Target, a carrier domain-containing protein from Streptomycetaceae: MLTDRDVRELVAGVLELDVADVGIDKSFYGDLEMDSLHKAEFVVALERATGAEFDPADAARMDSVGDVMRLLHDRHQVP

Starting binder, an antibody Fv: VH: QITLKESGPTLVKPTQTLTLTCTFSGFSLDTFGSLVSWIRQPPGKALEWLASIDWLDRKHYNPSLKSRLTVTKDTSKNQVVLTMTNMDPVDTATYYCARTDYGYFDYWGQGTLVTVSS VL: DIQMTQSPSSLSTSVGDRVTITCRASQDISDILAWYQQKPGKAPKLLIYDADSLQSGVASRFSGSGSGTDFTFTISSLQPEDVATYFCQQGARKPYTFGQGTKLEIK

This is the structural model for those sequences.
Amino acid sequence: MLTDRDVRELVAGVLELDVADVGIDKSFYGDLEMDSLHKAEFVVALERATGAEFDPADAARMDSVGDVMRLLHDRHQVP
Amino acid sequence: QITLKESGPTLVKPTQTLTLTCTFSGFSLDTFGSLVSWIRQPPGKALEWLASIDWLDRKHYNPSLKSRLTVTKDTSKNQVVLTMTNMDPVDTATYYCARTDYGYFDYWGQGTLVTVSS
Amino acid sequence: DIQMTQSPSSLSTSVGDRVTITCRASQDISDILAWYQQKPGKAPKLLIYDADSLQSGVASRFSGSGSGTDFTFTISSLQPEDVATYFCQQGARKPYTFGQGTKLEIK
Repeated sequence: MLTDRDVRELVAGVLELDVADVGIDKSFYGDLEMDSLHKAEFVVALERATGAEFDPADAARMDSVGDVMRLLHDRHQVP
Repeated sequence: QITLKESGPTLVKPTQTLTLTCTFSGFSLDTFGSLVSWIRQPPGKALEWLASIDWLDRKHYNPSLKSRLTVTKDTSKNQVVLTMTNMDPVDTATYYCARTDYGYFDYWGQGTLVTVSS
Repeated sequence: DIQMTQSPSSLSTSVGDRVTITCRASQDISDILAWYQQKPGKAPKLLIYDADSLQSGVASRFSGSGSGTDFTFTISSLQPEDVATYFCQQGARKPYTFGQGTKLEIK
């Protein structure tokens, strides 16, 4: 399963930021200025890294690294 | 087993262009999160990060040297190439390539000493 | 650029002693800090990453701590093979930067 560092690096890559700028609780839209194209790119990268598929409802829940980690932990707990 | 090795000239004249090749094995730059970086160390001095190239083919350069540096990769050959223009005696250093795991350098080549002298 | 300042610049001590080296970052780097060992004529070897995590295959006498701007590297009981120069390095912001190093010798 991906770590918070893995997810932070994915976000930093998509947004062309340093990892230090991608705090765990920073809002993707509000704090990091992620747009819908960045979000789509991030979700694709996350799918490739995890081997999972994320539907629009999942994607809508992803507005911080913390949100993504909670969603990944929820999926890891489901057999 | 992960290994990296630097190759290229060991003596360069001032103003010439240095080209170094990093050949690595045991990992691929297509792997999520993989980077290869170039770092140099002048004799008796601190290490200095020069450039990185990542799994998305993004290139990152030390701003102090950006105008002189180019990094490229050939994923099919497991190679990364550094080009540094307008070499000067102050650029004399051991040049390393290293695998970079999210900003840390976990595997290093043995390094190659490049001397810049007339 | 984030300046990394190590202390002390050199240290001479005895086998079995506890060794402490500090590193200060000029800006908050969270825990994104590594420690390296470099022996003469050799490439650096990663010992500690994320301030306190031991790299695979590294002896348990090595440890690190800290967060933010102040970090500590410790060798719990110095061994003869630990004679080397030790560097801290921040990975939080490009350009990645290194401390100037601490030369460790045995009396």

The site is mostly helical, with charged residues beside a hydrophobic patch. The prefixes H: and L: mark the antibody's heavy and light chains, each numbered sequentially, and unprefixed residues belong to the target.

At the start, H:Phe32 rests on Leu2, Asp6, Leu10 and Ala49, H:Trp55 on Leu10, and H:Arg58 on Gly13. H:Tyr102 lies along Arg5, Asp6 and Glu9. L:Asp50 forms a salt bridge with Arg5, while L:Ala92, L:Arg93 and L:Lys94 meet the stretch from Asp18 to Asp21.

All structures and binding changes here are computed predictions, not lab measurements. Each candidate is built from and compared with the parent, the best design so far.

## Candidate 1: H:R58T and L:R93G

Are H:R58T and L:R93G together expected to increase affinity?

Result: No, a large decrease is expected. In the parent, H:Arg58 hydrogen-bonds to the Gly13 backbone, and L:Arg93 forms salt bridges with Asp18 and Asp21. Without both arginines, the antibody has no reliable predicted placement, and neither mutation can be blamed alone.

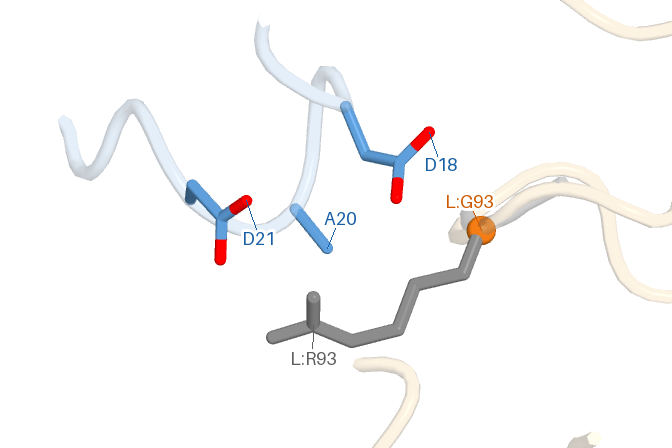
L:R93G laid onto the parent's pose, with the old side chain in gray, the new residue in orange and target Asp18, Ala20 and Asp21 in blue. Throughout, dashed lines are the polar contacts of just the one model drawn; the text follows the consensus of the predictions, so the two can differ.

## Candidate 2: L:D50N and L:R93S

Should L:D50N and L:R93S go into affinity maturation?

Result: No, the pair is predicted to undermine binding severely. Neutral residues replace the charged partners of Arg5, Asp18 and Asp21. Losing those salt bridges plausibly explains why no convincing complex emerges.

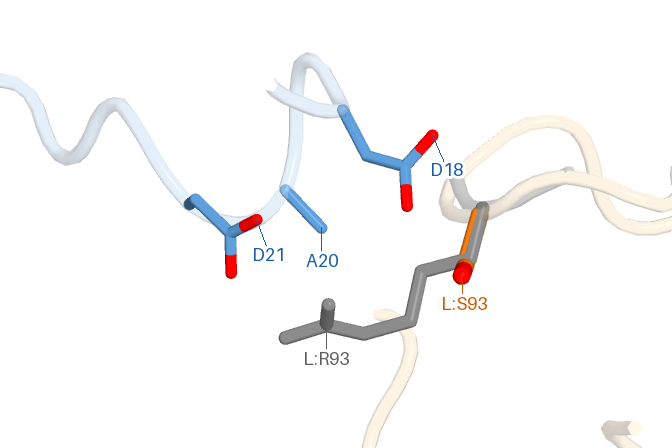
L:R93S overlaid on the parent's pose beside Asp18, Ala20 and Asp21.

## Candidate 3: L:R93N

What affinity change is expected from L:R93N alone?

Result: A large predicted decrease. Asparagine can hydrogen-bond, but it lacks the charge and reach that arginine brings to Asp18 and Asp21. This single mutation in CDR-L3 is enough to leave the binding mode uncertain.

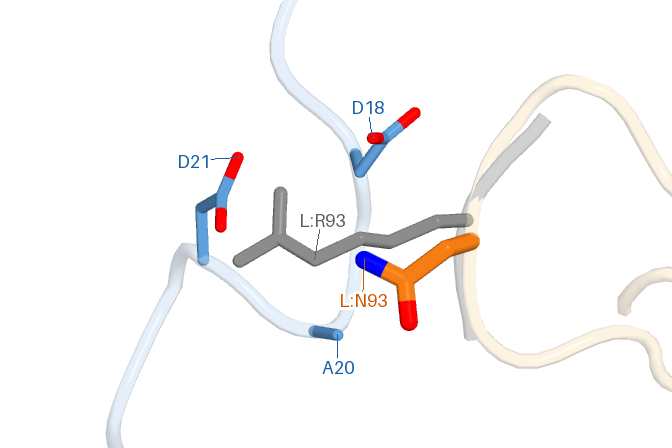
L:R93N with Asp18, Ala20 and Asp21.

## Candidate 4: L:R93K

Is predicted binding enhanced by L:R93K?

Result: No, it is diminished, though less than with asparagine. Lysine keeps the positive charge, yet the complex is still poorly defined. Arginine's broad guanidinium group probably spans Asp18 and Asp21 better than a single amine can.

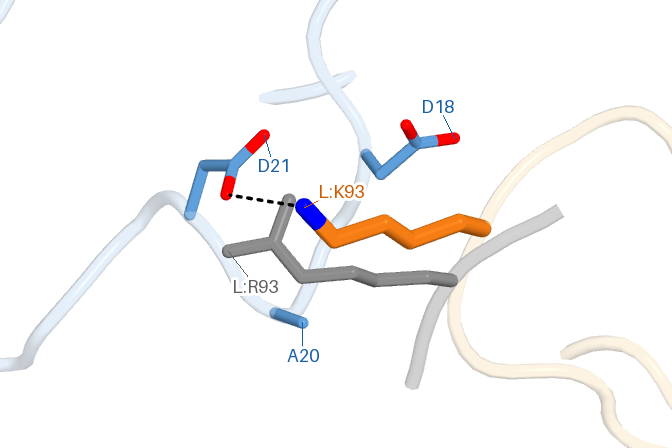
L:R93K with Asp18, Ala20 and Asp21.

## Candidate 5: H:R58Y

How is H:R58Y expected to bind relative to the parent?

Result: Likely comparably, so the parent stays. Tyrosine gives up the hydrogen bond to Gly13, but lies against Gly13 and Val14 and hydrogen-bonds to Glu41. The trade appears even.

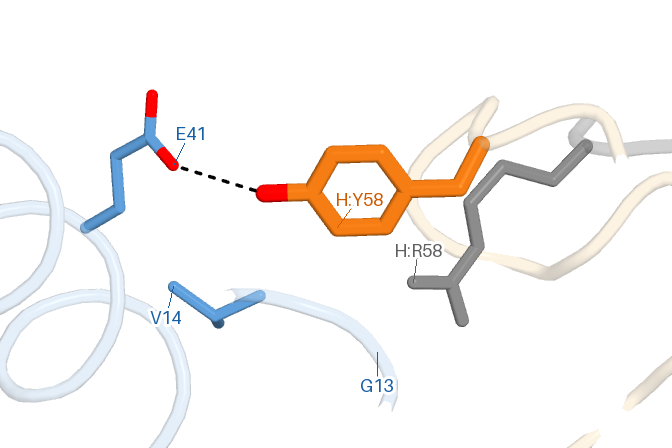
H:R58Y with Gly13, Val14 and Glu41.

## Candidate 6: H:Y102N and L:A92L

Are H:Y102N and L:A92L expected to raise affinity?

Result: No, a steep drop is expected. Asparagine removes the ring covering Arg5, Asp6 and Glu9, while leucine adds bulk where the L:Ala92 backbone hydrogen-bonds to that of Ala20. Either could hurt, and there is no dependable structure to say which.

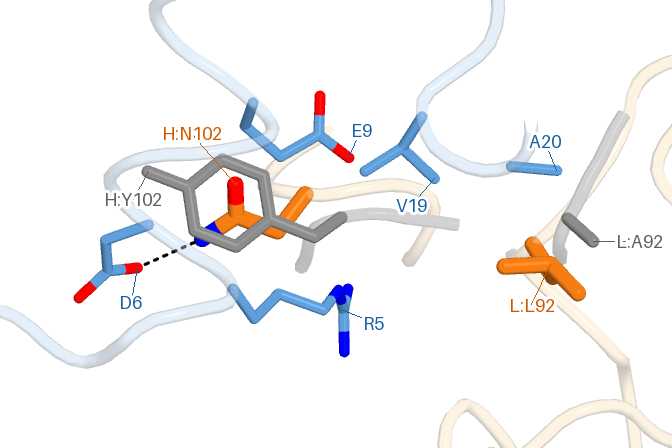
H:Y102N and L:A92L with Arg5, Asp6, Glu9, Val19 and Ala20.

## Candidate 7: H:W55M

Does H:W55M belong in affinity maturation?

Result: It is optional, as predicted binding seems unaffected. Methionine leans on Arg48 where tryptophan touched Leu10, and H:Arg58 gains a salt bridge with Glu41. CDR-H2 seems able to rearrange at little cost. The parent keeps tryptophan.

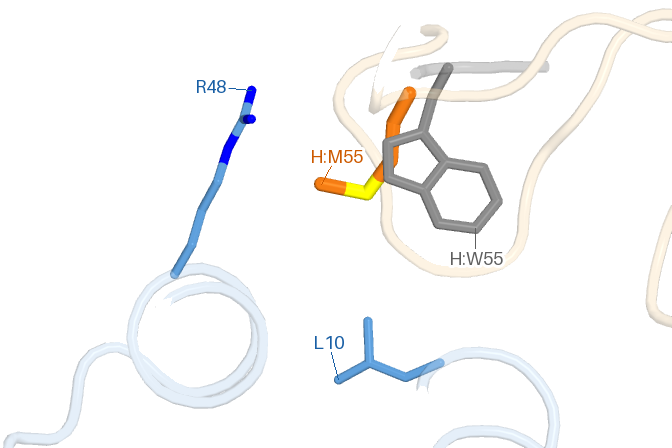
H:W55M with Leu10 and Arg48.

## Candidate 8: L:K94R

What is the expected affinity change for L:K94R?

Result: A predicted decrease. L:Lys94 hydrogen-bonds to Asp18 through its backbone, which arginine could also do. The variant cannot be placed with confidence, and the contacts do not explain the loss.

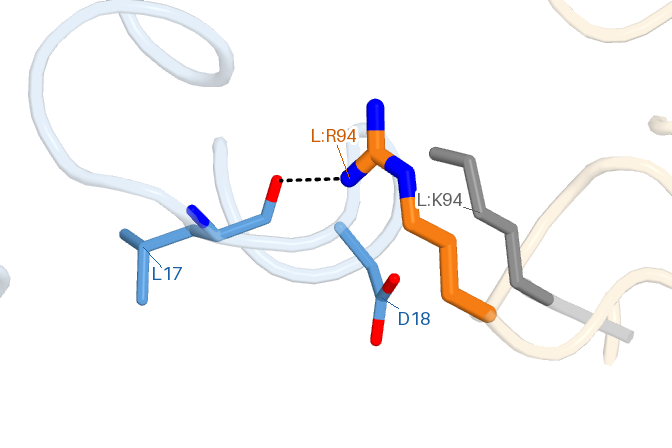
L:K94R with Leu17 and Asp18.

## Candidate 9: H:Y102R

Does H:Y102R enhance modelled binding?

Result: Yes, it is enhanced, and this candidate becomes the parent. Arginine still lies against Arg5 and Glu9, though without tyrosine's Asp6 contact or backbone hydrogen bond to Arg5. L:Ile32 now touches Arg5 too. A positive charge may suit the nearby acids, Asp6 and Glu9.

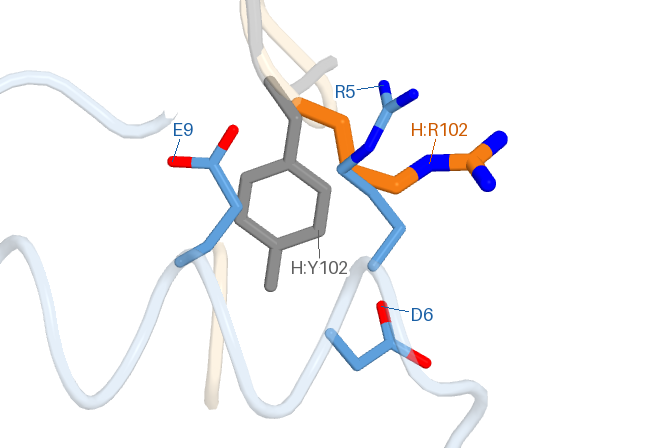
H:Y102R with Arg5, Asp6 and Glu9.

## Candidate 10: H:R58S, L:I32W and L:A92Y

How should binding compare with the parent's after H:R58S, L:I32W and L:A92Y?

Result: It is predicted to be greatly impaired. Serine shortens the side chain resting on Gly13, and large rings replace the residues meeting Arg5 and Ala20. Crowding is plausible, but with no settled binding mode the cause stays open.

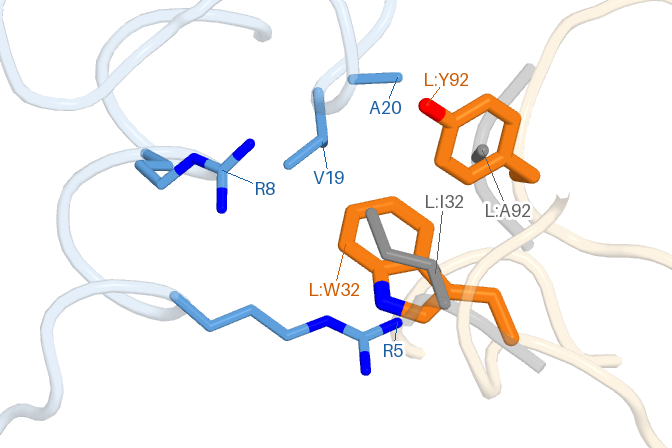
L:I32W and L:A92Y with Arg5, Arg8, Val19 and Ala20.

## Candidate 11: H:F32Y, H:Y104R and L:A92L

Are H:F32Y, H:Y104R and L:A92L expected to increase affinity?

Result: No, a large decrease is expected. A hydroxyl is added to the ring facing hydrophobic Leu2, Leu10 and Ala49, and a positive charge arrives where H:Tyr104 grazes Arg5. No trustworthy complex results. Every candidate that enlarges L:Ala92 has fared badly, though always alongside other mutations.

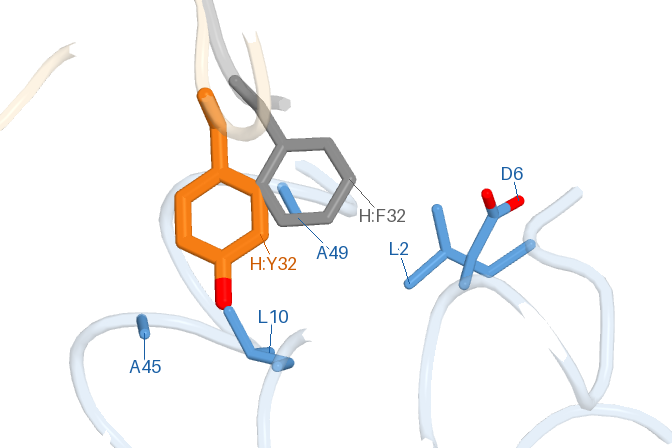
H:F32Y overlaid on the parent's pose with Leu2, Asp6, Leu10, Ala45 and Ala49.

## Candidate 12: L:G91D

Should L:G91D go into affinity maturation?

Result: Not by itself, since it is predicted to weaken binding. Glycine only brushes Val19, whereas aspartate forms a salt bridge with Arg5, and H:Arg102 gains one with Asp6. However, the new carboxylate sits near Glu9, and L:Ile32 loses contact with Arg5. Repulsion and lost packing may outweigh the gains.

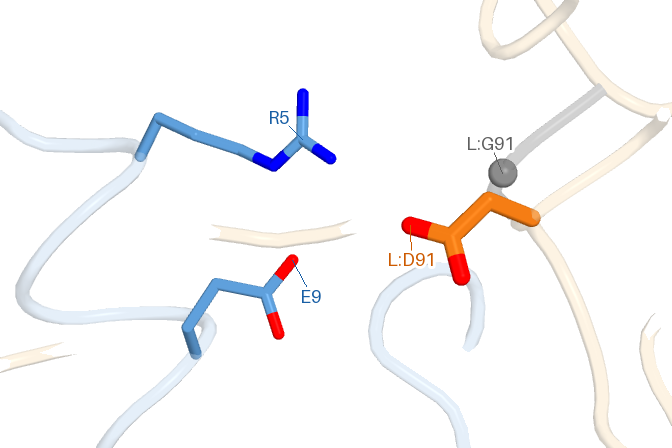
L:G91D with Arg5 and Glu9.

## Candidate 13: H:F32A, L:I32V and L:K94P

What affinity change is expected from H:F32A, L:I32V and L:K94P?

Result: A large predicted decrease. Alanine removes the ring from the hydrophobic patch, valine trims a side chain touching Arg5, and proline constrains the backbone that bonds to Asp18. The complex becomes uncertain, and any of these could contribute.

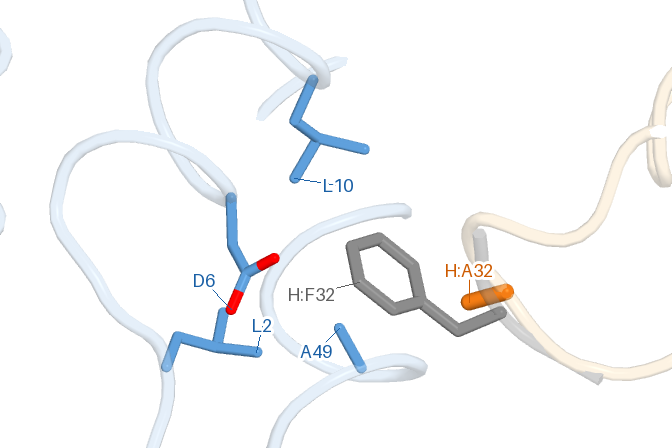
H:F32A overlaid on the parent's pose with Leu2, Asp6, Leu10 and Ala49.

## Candidate 14: H:H60T

Is predicted binding enhanced by H:H60T?

Result: Yes, and the mutation joins H:Y102R in the parent. Neither histidine nor threonine touches the target consistently, so contacts do not explain the gain. An indirect effect on CDR-H2 is possible.

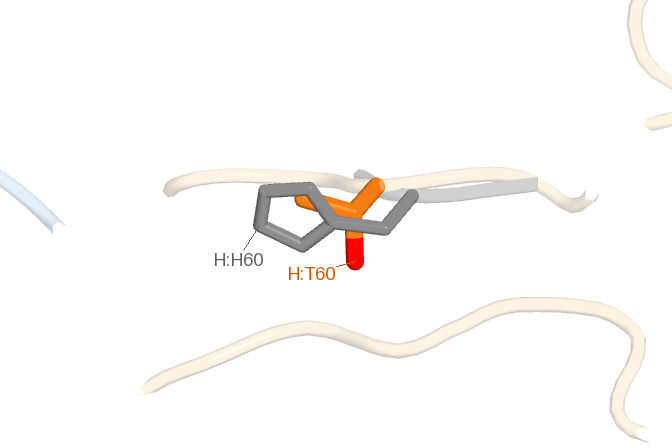
H:H60T, with no target residue close enough to draw.

## Candidate 15: H:R102Y, L:I32F and L:G91D

How is binding expected to compare after H:R102Y, L:I32F and L:G91D?

Result: Likely improved, and all three are carried forward. In this parent, H:Arg102 contacts only Arg5. The restored tyrosine covers Arg5, Asp6 and Glu9 and hydrogen-bonds to Asp6. L:Phe32 keeps isoleucine's Arg5 contact and adds Val19 and Ala20, while L:Asp91 forms a salt bridge with Arg5.

Individually, both aspartate at L:91 and tyrosine at H:102 ranked below their alternatives. The phenylalanine may compensate, or the three may suit one another around Arg5.

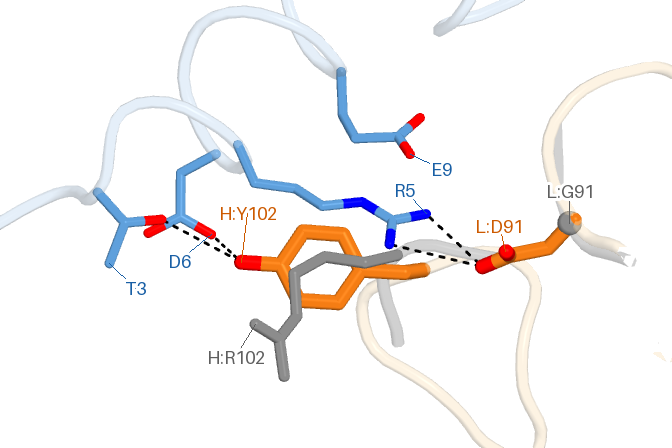
H:R102Y and L:G91D with Thr3, Arg5, Asp6 and Glu9.

## Candidate 16: L:F32Y

Is L:F32Y expected to increase affinity?

Result: No, essentially no change is expected, and phenylalanine stays. Both rings sit against Arg5, Val19 and Ala20, so the hydroxyl appears to add little.

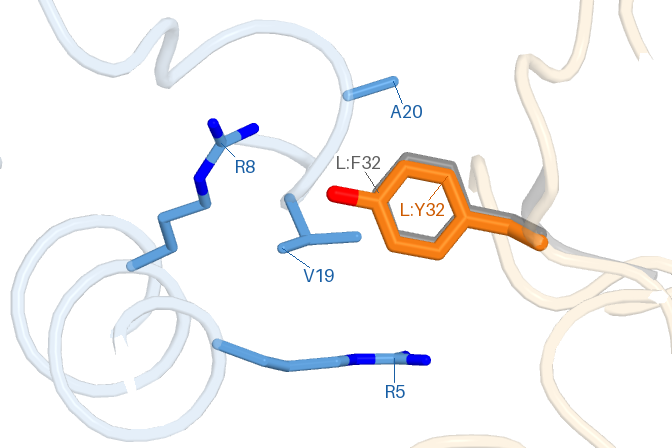
L:F32Y with Arg5, Arg8, Val19 and Ala20.

## Candidate 17: H:L35K

Should H:L35K go into affinity maturation?

Result: Yes, it is predicted to boost binding and enters the parent. Neither residue makes a lasting target contact, but L:Lys94 gains a salt bridge with Asp18. The benefit may be indirect, through loop positioning or added positive charge near an acidic site.

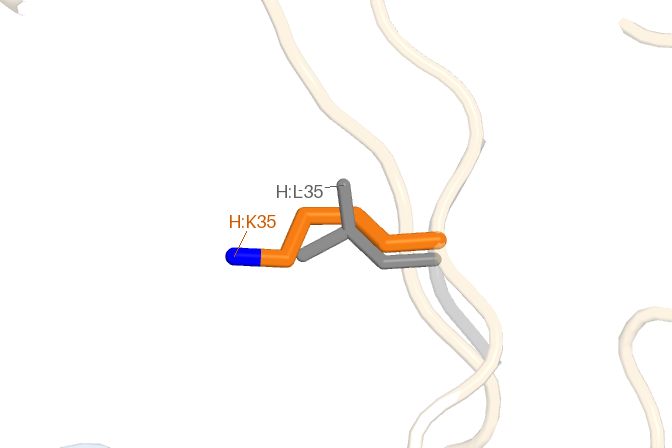
H:L35K, with no target residue near enough to show.

## Candidate 18: H:D101T and L:K94N

Do H:D101T and L:K94N enhance predicted binding?

Result: Yes, and both are kept. L:Asn94 loses lysine's salt bridge but retains the backbone hydrogen bond to Asp18, and H:Trp55 gains contact with Ala49. Position H:101 has no consistent target contact before or after. Removing its negative charge may help, but the two effects cannot be separated.

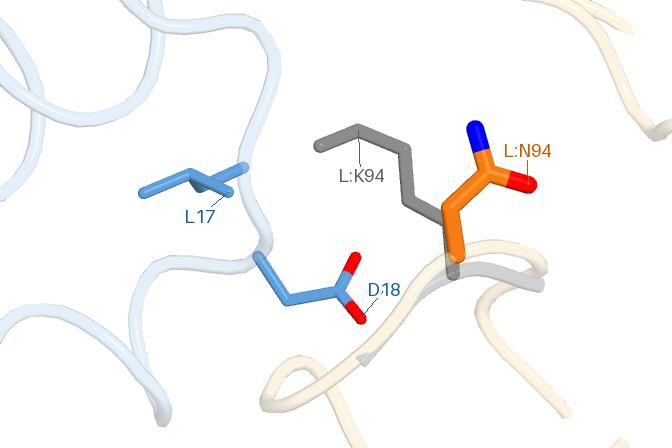
L:K94N with Leu17 and Asp18.

## The highest-ranked design

Candidate 18 ranks highest, with predicted binding far better than the start's. It carries H:L35K, H:H60T, H:D101T, L:I32F, L:G91D and L:K94N, with H:102 back at tyrosine.

Its sequence: VH: QITLKESGPTLVKPTQTLTLTCTFSGFSLDTFGSKVSWIRQPPGKALEWLASIDWLDRKTYNPSLKSRLTVTKDTSKNQVVLTMTNMDPVDTATYYCARTTYGYFDYWGQGTLVTVSS VL: DIQMTQSPSSLSTSVGDRVTITCRASQDISDFLAWYQQKPGKAPKLLIYDADSLQSGVASRFSGSGSGTDFTFTISSLQPEDVATYFCQQDARNPYTFGQGTKLEIK

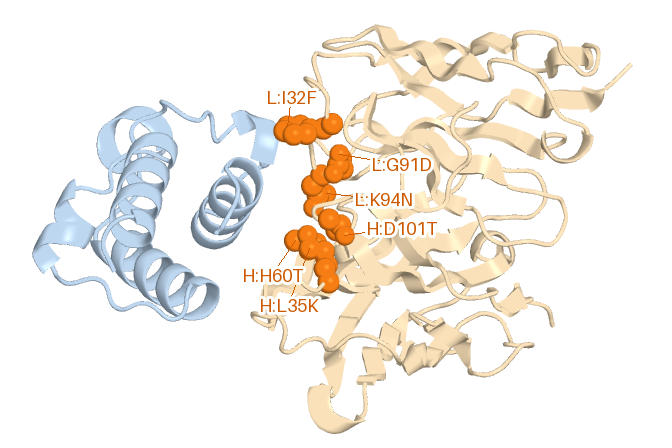
The final complex, with the target in pale blue, the binder in pale orange and side chains that differ from the start as orange spheres.

## What this target wants

The predictions favor matching charges in two places. Asp18 and Asp21 call for arginine at L:93, where even lysine falls short. Arg5 is best served by the acids L:Asp50 and L:Asp91 together with aromatic packing from H:Tyr102 and phenylalanine or tyrosine at L:32. Added alone, L:Asp91 is unfavorable, perhaps because of nearby Glu9.

CDR-L3 also grips through its backbone, at L:92 to Ala20 and L:94 to Asp18, with alanine and asparagine in the best design. H:Phe32 supplies a hydrophobic ring against Leu2 and Ala49. CDR-H2 is more forgiving, accepting methionine at H:55 or tyrosine at H:58, and H:Lys35 and H:Thr60 improve predicted binding without steady contact.

The predictions argue against replacing L:Arg93 or putting arginine at L:94. More tentatively, because the evidence comes from combined mutations, they discourage bulk at L:92, proline at L:94, and losing L:Asp50 or H:Phe32.